Editing an antibody against a LysR family regulatory protein

The target is a helix-turn-helix regulatory protein of the LysR family from Alphaproteobacteria, possibly just one domain of it.

Target sequence: MHLRTERSDVNMNLLRSFCVIAEEKGITAAAKRLRMSQPSVSLALQRLEEQLGCQLVFRGSRHFALTRRGERIYQECAEILRGVHRIAELSQEHSDEAYGTLTLSVISRLRSGLLD

The binder is an antibody Fv, and it starts as: VH: EVQLQESGPSLVKPSQTLSLTCSVTGDPESVTYISWIRKFPGNKLEYMGYIEIDGETYYHPSLKSRISITRDTSKNQHYLQLSSVTTEDTATYYCANGSGIYWGEGTLVTVSA VL: DIVLTQSPATLSVTPGDSVSLSCRASQSVSKFLHWYQQKSHESPRLLIKYTTQLVSGIPSRFSGSGSGTDFTLSINSVETEDFGMYFCQQVYTDPDTFGGGTKLEIK

The site combines helical residues R68, R69, E71, R72, Q75, E76 and E79 with loop residues Q55, F58, H63, A65, L66 and T67. Binder residues are always marked heavy or light and numbered sequentially along each chain; unmarked residues are the target's. All structures and effects come from comparing computed models, not from measurement.

1. What does heavy Y33W + light F32L, in CDR-H1 and CDR-L1, do to the starting design? Prediction: The modelled interface improves. Heavy Y33 lies against R68, while the broader tryptophan also reaches E71. Light F32 touches R72, Q75 and E76; the leucine keeps the first two, and light S30 gains a hydrogen bond to E76. This round cannot divide the credit between the edits. Both are carried forward.

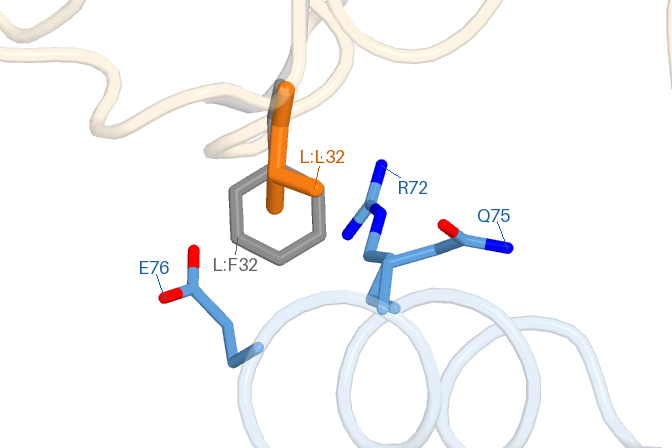
Light F32L beside R72, Q75 and E76, with the old binder overlaid on the new pose; close-ups show the old side chain gray, the new one orange and target residues blue. Only one of the repeated predictions is pictured each time, with dashes for its possible hydrogen bonds; a bond that most other predictions lack is treated as absent in the text.

2. How does light K31R, in CDR-L1, compare with the best design so far? Prediction: It ranks about the same. Both side chains rest against E79, but arginine also sits near the positive R82, which may offset any benefit of its larger head group. Light K31 stays.

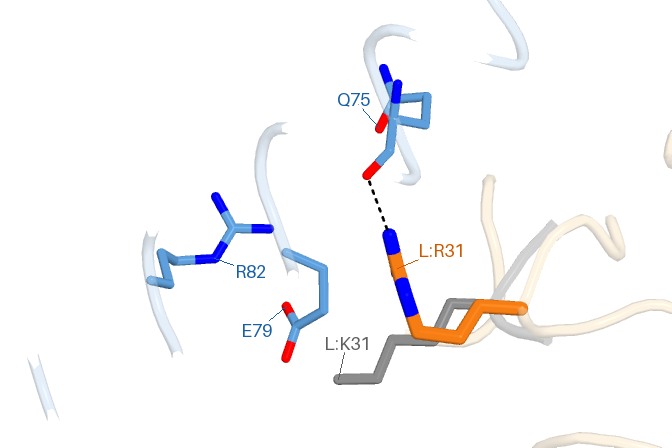
Light K31R with target Q75, E79 and R82.

3. What follows from heavy D54M in CDR-H2? Prediction: The modelled interface is no better or worse. Aspartate and methionine both lie against F58. A nonpolar side chain might seem the natural partner for that ring, yet it brings no advantage and is not kept.

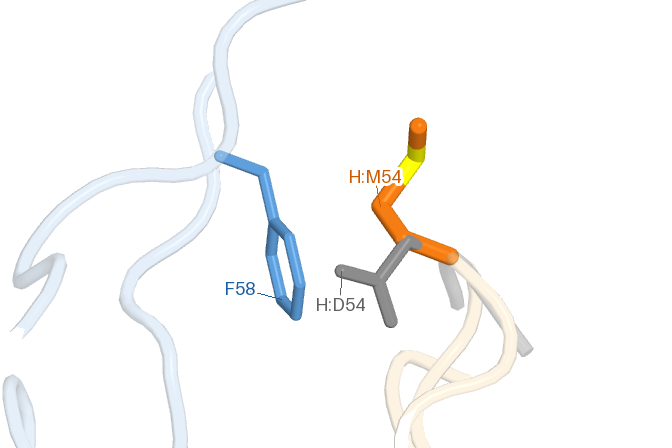
Heavy D54M next to target F58.

4. What about heavy Y50F + light Y50G, in CDR-H2 and CDR-L2? Prediction: The variant ranks lower. Beforehand, heavy Y50 meets R68, and light Y50 covers E71 and Q75. The edits remove a hydroxyl from one and the whole side chain from the other. The model cannot place this variant reliably, so its contacts are unknown and neither edit can be singled out. Both tyrosines stay.

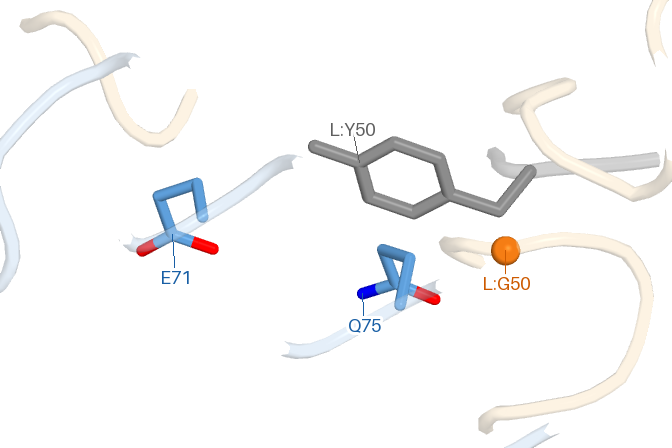
Light Y50G with target E71 and Q75.

5. How does heavy S99W, in CDR-H3, fare? Prediction: Predicted affinity is higher. Serine has no consistent contact, whereas tryptophan lies against R68 and R72. Its broad aromatic ring suits arginine's flat, positive head, a likely reason for the gain. Heavy E52 also meets T67 and light V91 presses against R72, although light D96 loses its salt bridge to R72. The edit joins the best design so far.

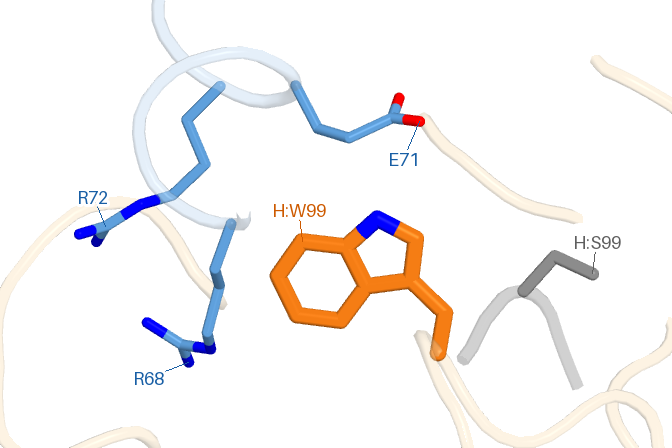
Heavy S99W among target R68, E71 and R72.

6. What is the effect of heavy Y50N + light Y50I? Prediction: The modelled interface deteriorates. Heavy N50 still touches R68 and adds a hydrogen bond to it, while light I50 keeps the tyrosine's contact with Q75. Light D96 regains its bridge to R72 and heavy W99 reaches E71, but heavy W99 and light V91 no longer lie against R72, and heavy E52 leaves T67. The polar gains apparently cannot replace the lost packing. Neither edit is kept.

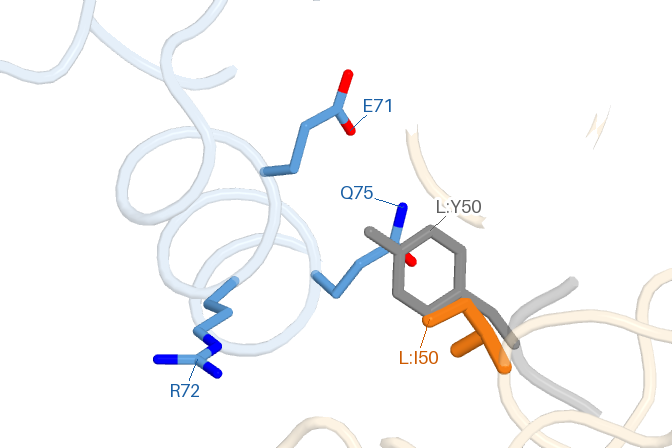
Light Y50I with target E71, R72 and Q75.

7. What happens with light D96Y in CDR-L3? Prediction: There is a large predicted loss. The aspartate forms a salt bridge with R68, which a neutral tyrosine cannot do. No dependable pose emerges, so both the missing charge and the added bulk are possible causes. Light D96 stays.

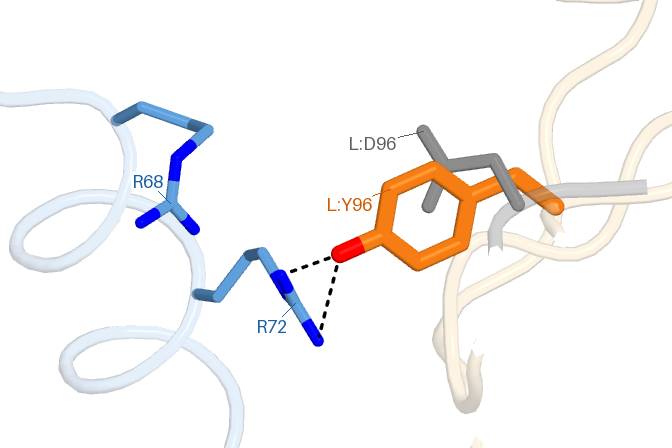
Light D96Y with target R68 and R72.

8. What does heavy Y50N do alone? Prediction: It ranks lower. Tyrosine rests against R68, but the shorter asparagine only grazes it. New contacts from heavy Y47 to R68 and light L32 to E76 do not compensate, suggesting that the ring's reach matters. This edit could explain the loss in round 6, leaving the effect of light Y50I unresolved. Heavy Y50 stays.

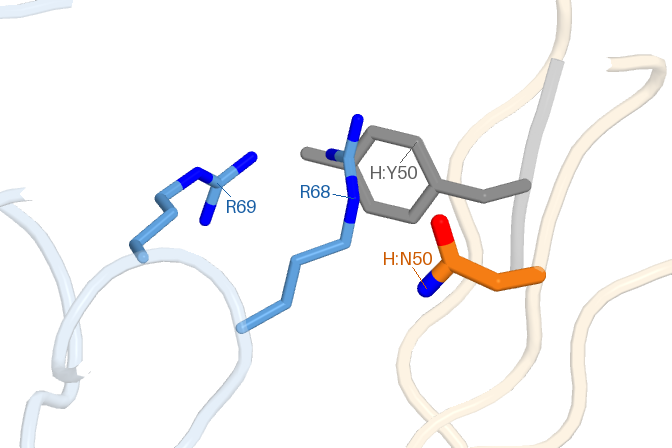
Heavy Y50N near target R68 and R69.

9. Where does heavy E56A, in CDR-H2, leave the design? Prediction: Predicted affinity is essentially unchanged. Neither side chain has a lasting contact with the target, so this charge seems dispensable. Heavy E29 picks up a contact with H63 without evident benefit. The edit is set aside.

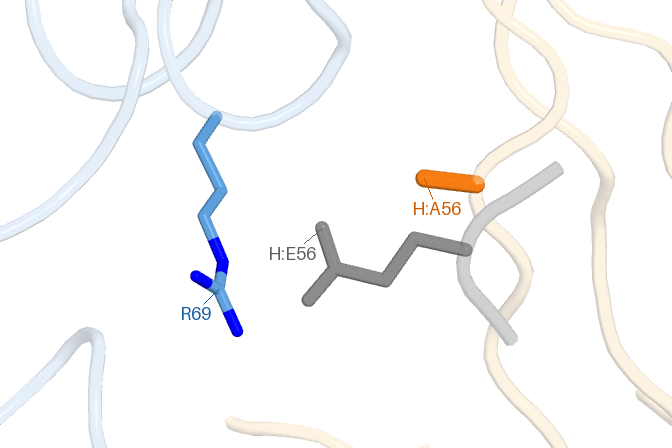
Heavy E56A with target R69.

10. How does light D96Q compare? Prediction: The modelled interface deteriorates sharply. Glutamine is polar and much smaller than tyrosine, but it too lacks the charge for a salt bridge with R68, and again the pose is uncertain. Together with round 7, this points to the negative charge as the likely requirement. The aspartate remains.

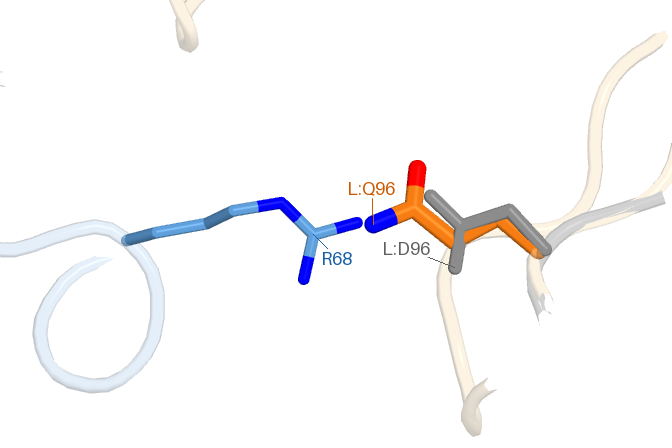
Light D96Q and target R68, with the variant overlaid on the earlier design's pose.

11. What comes of light V91T in CDR-L3? Prediction: The result is a predicted loss. Both residues hydrogen-bond to R72 through their backbone, but only valine also packs against it. Threonine swaps a methyl for a hydroxyl at similar size, so nonpolar contact is probably what counts. Light V91 stays.

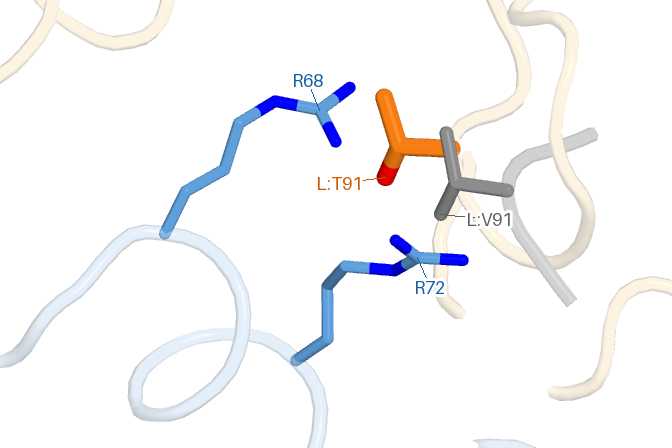
Light V91T beside target R68 and R72.

12. What does heavy D27W, in CDR-H1, change? Prediction: The design ranks higher. Neither residue makes a stable contact with the target, so no direct interaction explains this. Elsewhere, heavy T32 gains a hydrogen bond to the L66 backbone, heavy W99 gains one to E71, and heavy E29 meets H63. Heavy W33 loses its packing against T67, as does heavy E52 against R68. The edit may act by shifting the loop. It is carried forward.

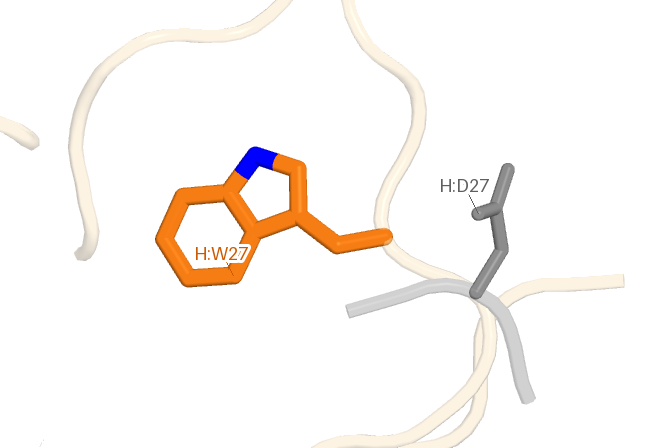
Heavy D27W, with the old binder overlaid on the new pose and no target residue near enough to draw.

13. How does heavy I53L + light V55A, in CDR-H2 and CDR-L2, fare? Prediction: Predicted affinity is much lower. Leucine touches F58 as isoleucine does, and light position 55 has no regular target contact either way. The hydrogen bonds from heavy T32 to L66 and heavy W99 to E71 disappear, as does light L32's contact with E76. Heavy W33 meets T67 and the light Y92 backbone bonds to R72, without making up the difference. The binder may sit differently, but either edit could be responsible. Both are dropped.

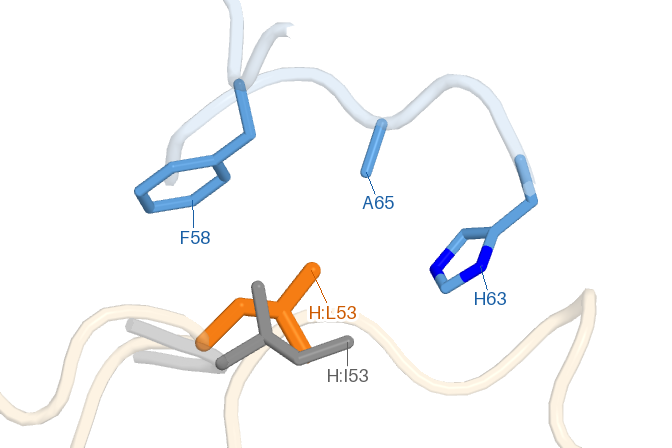
Heavy I53L with target F58, H63 and A65, the old binder overlaid on the new pose.

14. What does light L32F, restoring the starting residue, do? Prediction: The variant ranks far lower. Leucine now touches Q75 and E76, and phenylalanine adds R72. However, heavy W99 loses both its packing against R72 and its bond to E71, and heavy T32 loses its bond to L66. Heavy W33 regains T67 and heavy E52 regains R68. The ring plausibly competes with heavy W99 for space around R72. This isolates leucine's value in the present design, and it stays.

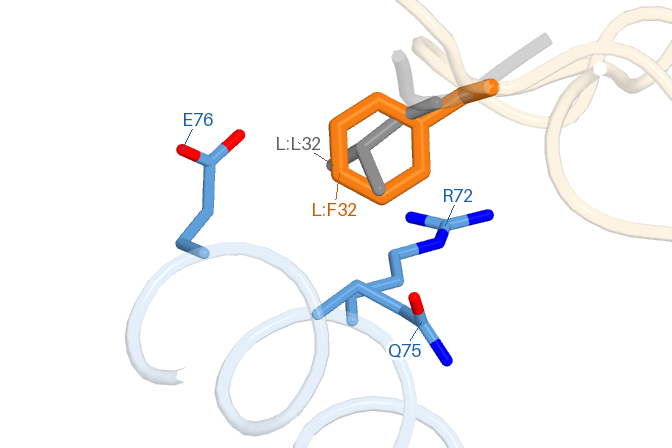
Light L32F beside target R72, Q75 and E76.

15. What is the effect of light T93E in CDR-L3? Prediction: The ranking holds level. Neither residue engages the target consistently, so the added negative charge appears to find no partner. The edit is not kept.

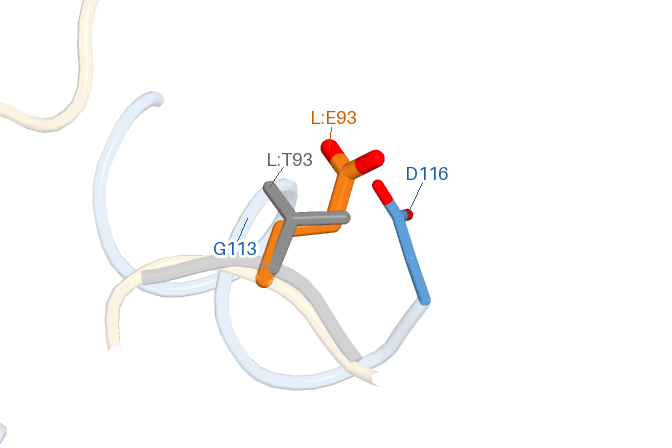
Light T93E with target G113 and D116, the old binder overlaid on the new pose.

The best design overall comes from round 12 and carries heavy D27W + Y33W + S99W with light F32L. It ranks far higher than the start, and its predicted interface is moderately confident.

Final sequence: VH: EVQLQESGPSLVKPSQTLSLTCSVTGWPESVTWISWIRKFPGNKLEYMGYIEIDGETYYHPSLKSRISITRDTSKNQHYLQLSSVTTEDTATYYCANGWGIYWGEGTLVTVSA VL: DIVLTQSPATLSVTPGDSVSLSCRASQSVSKLLHWYQQKSHESPRLLIKYTTQLVSGIPSRFSGSGSGTDFTLSINSVETEDFGMYFCQQVYTDPDTFGGGTKLEIK

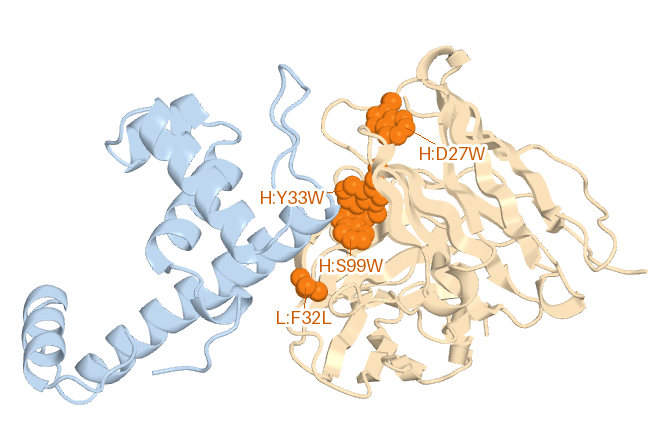
The whole final complex, with the target pale blue, the binder pale orange and side chains that differ from the start as orange spheres.

The predictions favor a binder built around the target's R68 and R72. R68 takes a negative partner at light D96 and aromatic packing from heavy W33, Y47, Y50 and W99. R72 takes packing from heavy W99 and nonpolar light V91, plus a salt bridge from light D94, which was not varied. Along the same helix, leucine is preferred to phenylalanine at light 32, while light Y50 meets E71 and Q75, though its own contribution is not isolated. On the loop side, heavy T32 bonds to the L66 backbone and heavy I53 and D54 touch F58. Tryptophan at heavy 27 is favored, apparently indirectly.

The models argue against neutralizing light D96, shortening heavy Y50 to asparagine, making light V91 polar, restoring the ring at light 32, or combining heavy I53L with light V55A. The edits tried at heavy 54 and 56 and light 31 and 93 offer no predicted gain.